Student: What are the two sequences?

Tutor: The target is a DUF2249 domain-containing protein from Pseudomonadota: MSNAASVIDVRTIAPFERHARIFGQLDALAAGQSLQIVNDHDPVPLHMQLEGRAPGQFQWTYLRSGPDLWQIEITKKATAQAEDSCCSGGACCG

The starting design is an 84-residue minibinder: SWEEALKRYRPEEVVGLMLGEVIEMMEKRGIRDEKEIKRILNAFERELARMLRRAGVSRRRSRYILRVAREMAPEIVEALTKAN

Predicted starting complex, target first:
Amino acid sequence: MSNAASVIDVRTIAPFERHARIFGQLDALAAGQSLQIVNDHDPVPLHMQLEGRAPGQFQWTYLRSGPDLWQIEITKKATAQAEDSCCSGGACCG
Amino acid sequence: SWEEALKRYRPEEVVGLMLGEVIEMMEKRGIRDEKEIKRILNAFERELARMLRRAGVSRRRSRYILRVAREMAPEIVEALTKAN
């Protein structure tokens, strides 16, 4: 808990600036470090963009799930995990 | 996909993220000329209109989404040219 994670309150950032602010910080994270996002709604499009750009590289965790305040922690994983588990999903067994 | 996101989520949020990718591309290529930036943003708007038609987004919602993109353009031009 004591990690001084960067916090970005996207409610105060113009929508077109959010990509650069967020991904700029995510690209700077070392393994195990986190970025927190504060928003007034679930930022599903951002989550989709992150999964498309960096599959398996970040952990997405809801710290708060509304209804008025949403807070997400995005943590850089120590190793990019393109797989969840080889034995459980069937799709990754090969 | 962006087409699904344009149908389901807040236009300002979705268009903003899409334009963020376009801005990232312009920055990586060193594009700082105001006319070139405007040309790229106009091309984005045309492509966005094509996406909305392919996705079957209603005319009313499409007009709103395109207006959102158009209103962001001056701010983007200012931000990219202000960076020296």

Student: Where do they meet?

Tutor: The target offers helical residues P15 to H19, V44 to L46, M48, Q49 and R53, plus D40 and H41 in a loop. The binder covers this site mainly with helix 2, helped by helix 1, the loop after it, and helix 4. All structures and binding effects here are computed predictions, with no laboratory measurement behind them.

Student: Starting with swaps in the binder, does the E27->L + E45->L design hold the target more tightly?

Tutor: Seemingly not; its predicted grip loosens greatly. These positions, in binder helices 2 and 3, have no lasting target contact before or after, so the interface offers no explanation. Trading charges for greasy leucines might disturb the binder itself.

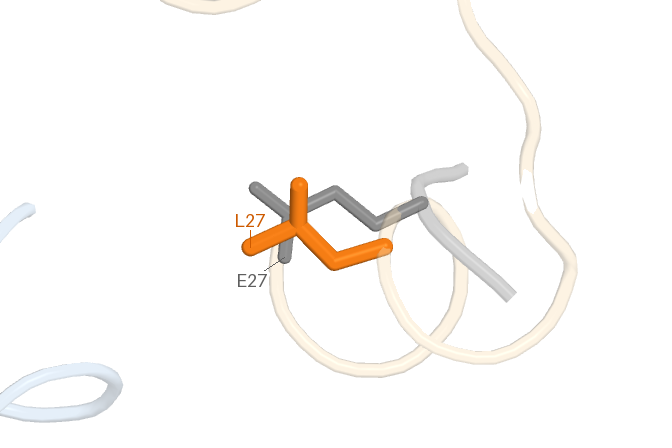
Binder swap E27->L, with the old side chain gray and the new one orange; target residues, blue in these close-ups, are too distant to appear. Only one of the repeated predictions is pictured each time, with dashes for its possible hydrogen bonds; a bond that most other predictions lack is treated as absent in the text.

Student: If I introduce E13->Q + L17->F + E75->D, does binding go down?

Tutor: Yes, predicted binding drops sharply, and the binder has no reliable placement. Previously, E13 hydrogen-bonded to target H41, L17 nestled against target P45, L46 and Q49, and E75 lay against target F16. A phenylalanine may be too bulky at 17, though any of the swaps could be responsible.

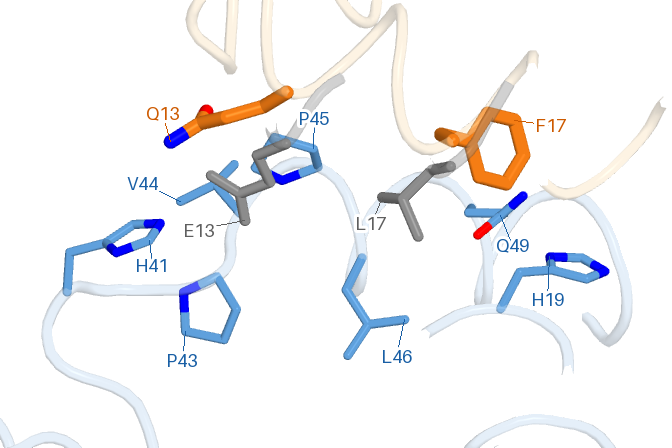
L17->F and E13->Q, overlaid on the earlier design's pose, near target H19, H41, P45, L46 and Q49.

Student: What happens to binding with E13->D + I40->V + L80->I?

Tutor: It is predicted to improve. In helix 2, D13 keeps the hydrogen bond to target H41 and exchanges packing against target H41 and P45 for a salt bridge with target R18. The shorter acid may position its charge better, although the other swaps, which make no steady target contact, could contribute. All three carry forward into the best design so far.

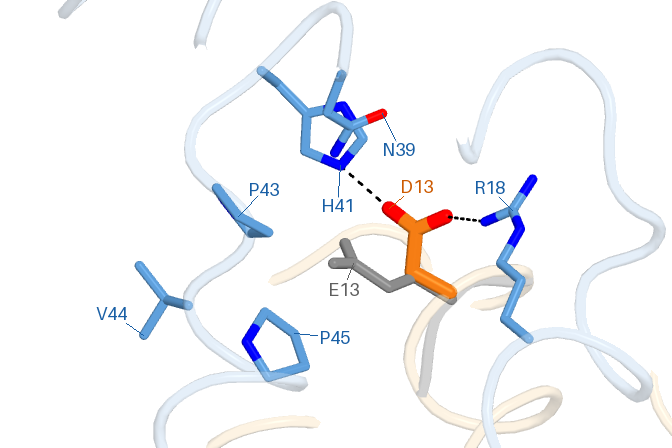
E13->D beside target R18, H41 and P45.

Student: What's your estimate: does Y9->Q + R10->Q + I76->V strengthen, weaken or preserve binding?

Tutor: Weakens, by this estimate. In the binder's loop, Q9 still touches target V44 and P45, but Q10, being neutral, loses the salt bridge to target D40. V76 still meets target F16, while binder M72 loses touch with that ring. Both the missing charge and thinner packing plausibly matter.

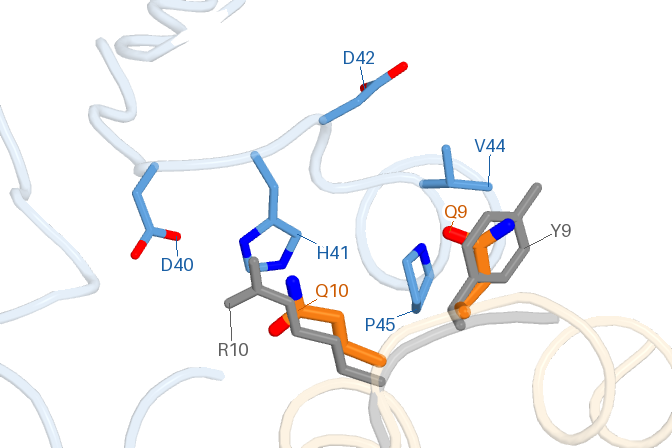
Y9->Q and R10->Q near target D40, H41, V44 and P45.

Student: Is Y9->F + L17->R + E21->K deleterious to binding?

Tutor: Yes, severely so in the prediction, which finds no dependable arrangement for the pair. Y9 rested on target V44 and P45, and E21 hydrogen-bonded to target Q49. Arginine at 17 would bring a charge against the nonpolar target P45 and L46, a likely poor match, though it isn't tested alone.

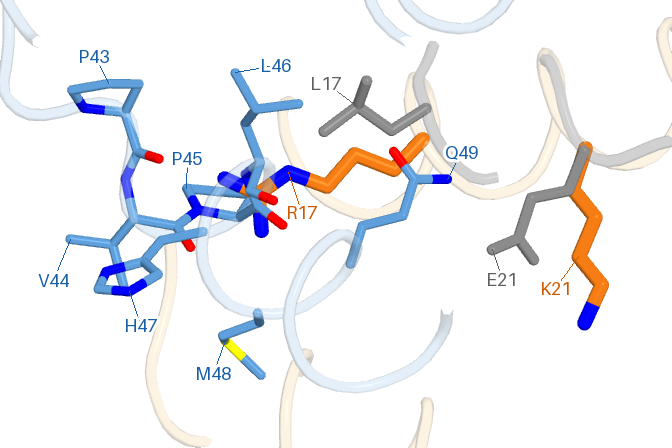
L17->R and E21->K, superimposed on the earlier design's pose, near target P45, L46 and Q49.

Student: Is G16->S + L17->E + I76->F neutral for binding?

Tutor: No, it's predicted to be very detrimental, and the docking becomes uncertain. Binder G16 only grazed target P15 and F16, so a side chain there might crowd them, as might a ring replacing I76 against target F16. A negative charge at 17 also seems ill suited to the patch leucine covered.

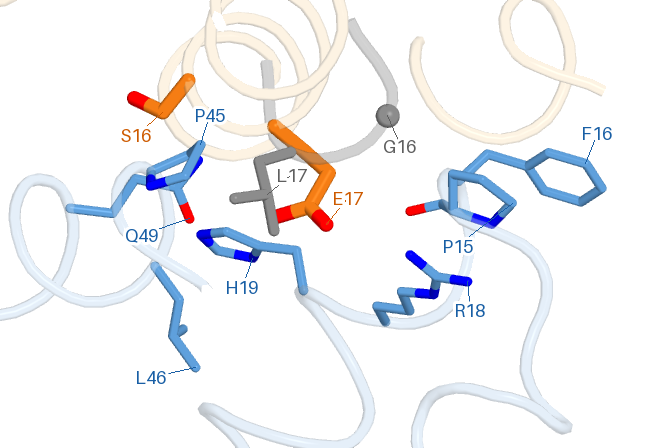
L17->E and G16->S among target P15, F16, H19, P45, L46 and Q49.

Student: Does the L17->R + E24->K design grip more tightly?

Tutor: Seemingly not; the modelled grip is far looser, with no trustworthy orientation. Besides leucine's packing, this gives up binder E24, which hydrogen-bonded to target H19 and formed a salt bridge with target R53. A lysine there would be expected to repel that arginine.

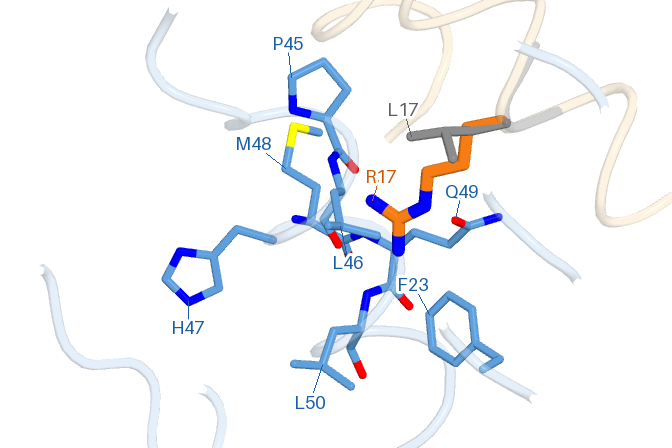
L17->R, laid onto the earlier design's pose, near target P45, L46 and Q49.

Student: If I introduce E21->L + I76->L, does binding go down?

Tutor: Yes, it falls steeply in the prediction. L21 cannot make glutamate's hydrogen bond to target Q49 and leans on target H19 instead, while L76 still meets target F16. Binder W2 also leaves target Q49, V14 leaves target P45, and L17 loses its backbone hydrogen bond to target Q49. That suggests this whole side of the interface shifts.

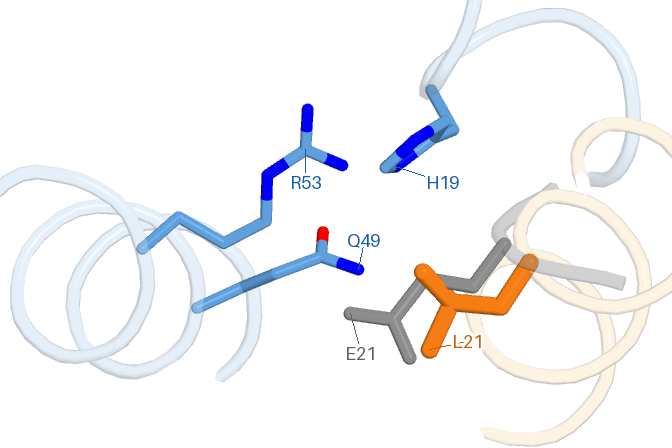
E21->L near target H19, Q49 and R53.

Student: What happens if we go with A55->G + A79->M?

Tutor: Predicted binding improves. In helix 4, A79 hardly reached target F16, whereas the long, flexible methionine lies against target F16 and E17. That added packing is a plausible cause, though G55, which has no steady target contact, could act through the fold. Both swaps join the best design so far.

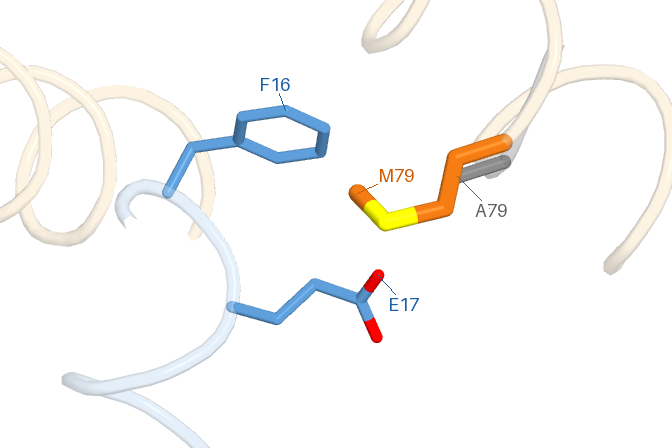
A79->M beside target F16 and E17.

Student: Would you estimate that E21->K + I76->L + M79->Y strengthens, weakens or preserves binding?

Tutor: Weakens it greatly, by this estimate. L76 and Y79 keep their predecessors' partners around target F16. But K21 only brushes target H19 and Q49, the hydrogen bond is gone, and binder W2 again leaves target Q49. This resembles the E21->L design, although both also contain L76, so the blame stays unsettled.

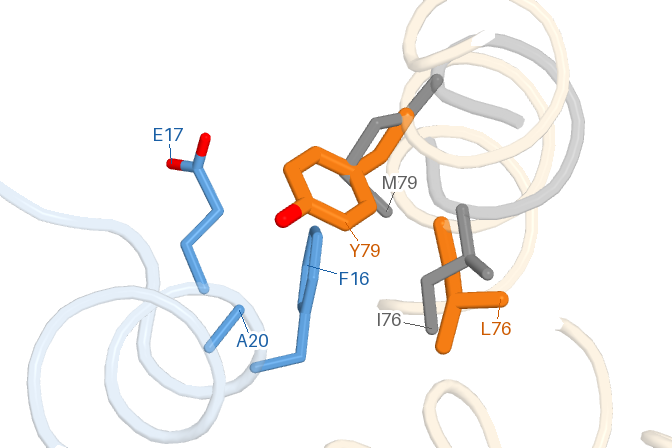
M79->Y and I76->L near target F16, E17 and A20.

Student: Is L17->F + E21->L + E24->I deleterious?

Tutor: Yes, the predicted damage is large, and no convincing complex emerges. Replacing both glutamates makes helix 2 greasier but removes the groups that bonded to target Q49, H19 and R53. Those polar residues probably need polar partners, and the ring at 17 may fit poorly too.

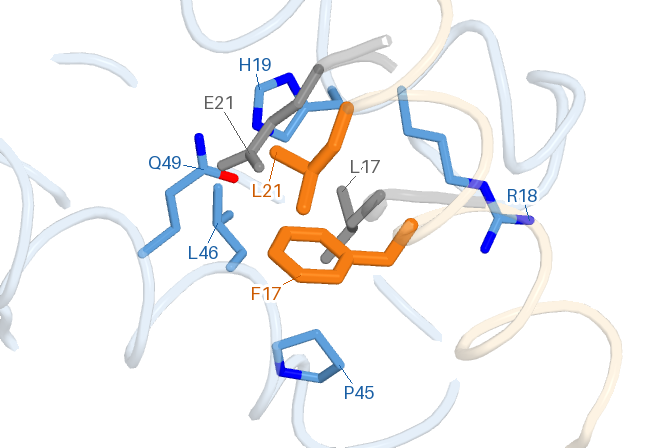
L17->F and E21->L near target H19, P45, L46 and Q49.

Student: Is R10->P + D13->E + E27->R a neutral change?

Tutor: No, it's computed to be strongly detrimental. P10 loses arginine's hold on target D40 and H41, and proline also constrains the loop. E13 regains its original contacts but gives up the salt bridge to target R18, while R27 scarcely reaches target A20. The lost charge pairs are a reasonable suspect.

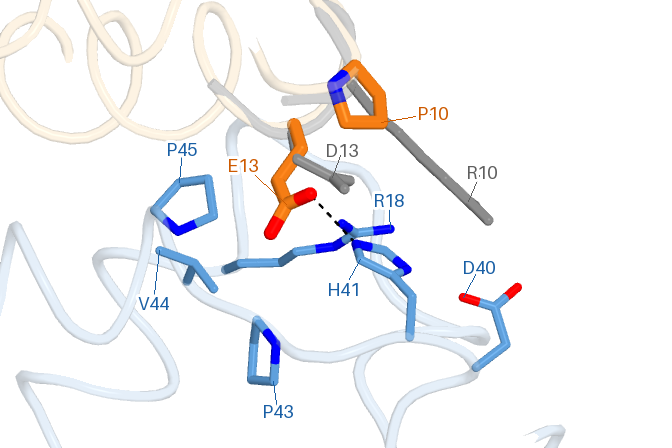
D13->E and R10->P near target R18, D40, H41 and P45.

Student: Does the E4->L + E36->A + Y64->R design hold on more tightly?

Tutor: Seemingly yes, according to the prediction. These positions, in binder helices 1, 3 and 4, make no sustained target contact in either form, so contacts cannot explain the gain. Helix stability or the more positive overall charge might. All three stay in the best design so far.

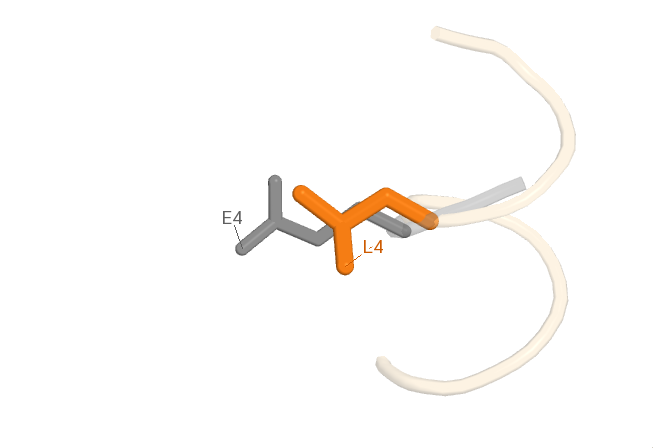
E4->L, with no target residue near enough to draw.

Student: If I introduce L17->I + E21->H + E75->D, does binding go down?

Tutor: Yes, predicted binding drops a long way. H21 still hydrogen-bonds to target Q49, and D75 still touches target F16. However, I17 keeps only target P45, losing L46 and Q49, and binder E24 loses its bonds to target H19 and R53. Isoleucine branches closer to the backbone than leucine, so shape may matter as well as greasiness.

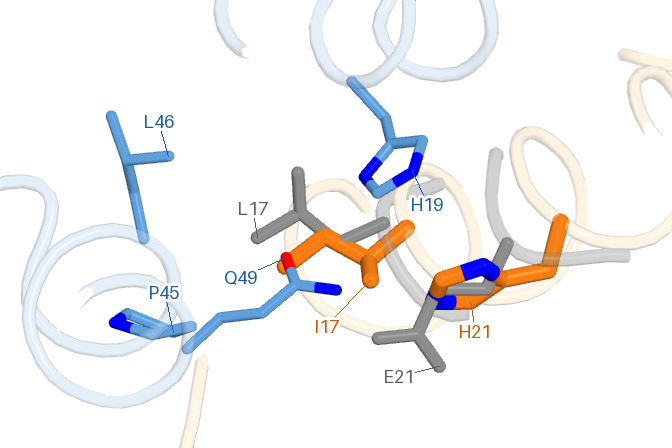
L17->I and E21->H near target H19, P45, L46 and Q49.

Student: What happens to binding with A5->M + L17->I + E24->D?

Tutor: It is predicted to get much weaker, leaving the binder's position unclear. A5 in helix 1 only skimmed target M48, and methionine may crowd it. Isoleucine may again fit poorly, and D24 keeps the charge but could be too short to reach target H19 and R53.

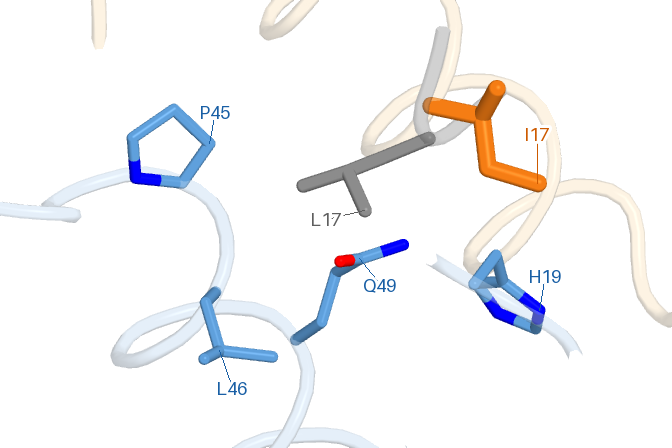
L17->I near target H19, P45, L46 and Q49.

Student: What's your estimate for D13->N + L19->Q + E75->L: stronger, weaker or preserved?

Tutor: Much weaker, by this estimate. N13 makes a hydrogen bond to target R18 in place of the salt bridge, and loses target H41. Binder Q19 grazes target F16 as leucine did, and L75 still rests on it. The visible change points to the charge at 13, though a polar residue at 19 could also unsettle the fold.

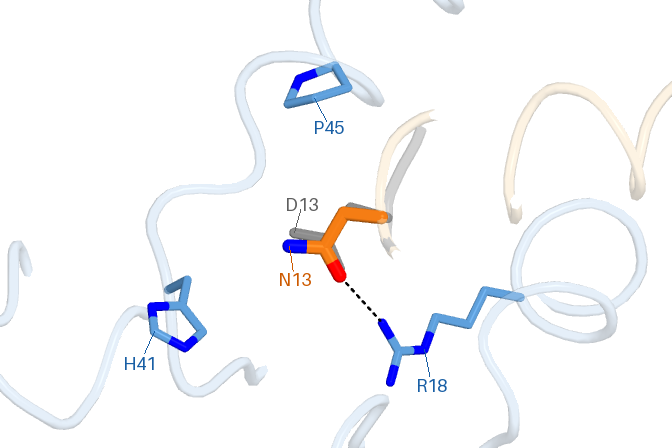
D13->N beside target R18, H41 and P45.

Student: Is Y9->N + G16->A + M72->H deleterious?

Tutor: Yes, heavily so in the prediction, and the binder has no well-defined seat. Y9 covered target V44 and P45, and M72 covered target P15 and F16. More polar replacements probably suit those surfaces less well, and alanine adds bulk where binder G16 sat close to the target.

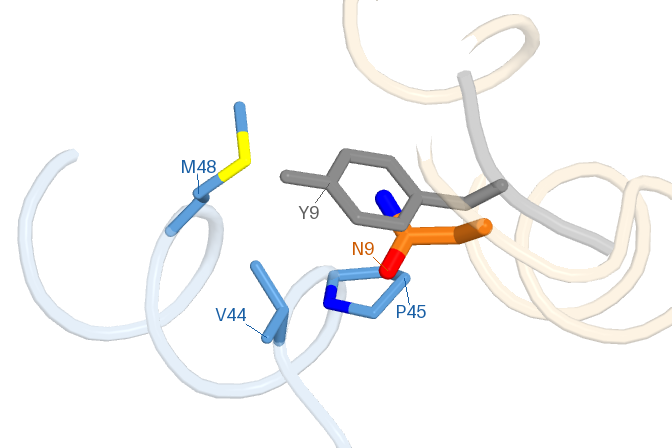
Y9->N near target V44, P45 and M48.

Student: Is I76->M + M79->F neutral as far as binding goes?

Tutor: No, it's predicted to be highly detrimental. M76 still touches target F16, and F79 still touches target F16 and E17. An unfavorable approach between binder K28 and target R53 even disappears, so the contacts don't explain the loss. The precise fit around the ring may matter.

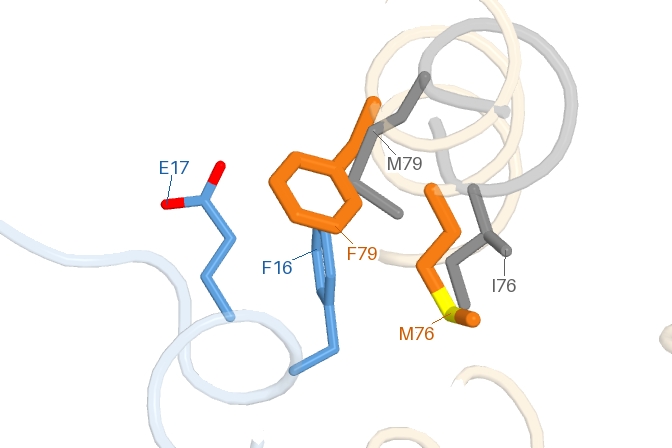
M79->F and I76->M beside target F16 and E17.

Student: Which design is best overall?

Tutor: The one combining E13->D + I40->V + L80->I, A55->G + A79->M, and E4->L + E36->A + Y64->R. It is predicted to bind far better than the start, with a confidently modelled interface.

Its sequence is: SWELALKRYRPEDVVGLMLGEVIEMMEKRGIRDEKAIKRVLNAFERELARMLRRGGVSRRRSRRILRVAREMAPEIVEMITKAN

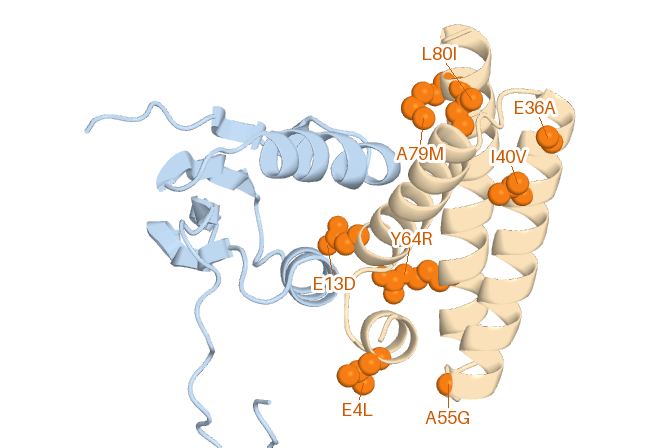
The final complex, target pale blue and binder pale orange, with side chains that differ from the start as orange spheres.

Student: So what does this target want from a binder?

Tutor: The predictions favor fitted nonpolar packing bordered by specific polar partners, though swaps always come in groups, so individual preferences are inferences.

The target's patch around V44, P45 and L46 is best served by binder Y9, V14 and L17. Every design replacing that leucine, even with isoleucine, is predicted to bind far worse. Target F16 is covered by binder I23, M72, E75, I76 and M79, with isoleucine favored at 76, methionine favored over alanine or a ring at 79, and glycine leaving room at binder position 16.

For polar partners, the predictions favor binder R10 near target D40 and H41, a short acid at 13 for target R18 and H41, glutamate at 21 for target Q49, and glutamate at 24 for target H19 and R53. They argue against charge or extra bulk at binder position 17, against neutralizing or reversing those acids, and against assuming that a similar side chain, or a swap away from the interface, is harmless.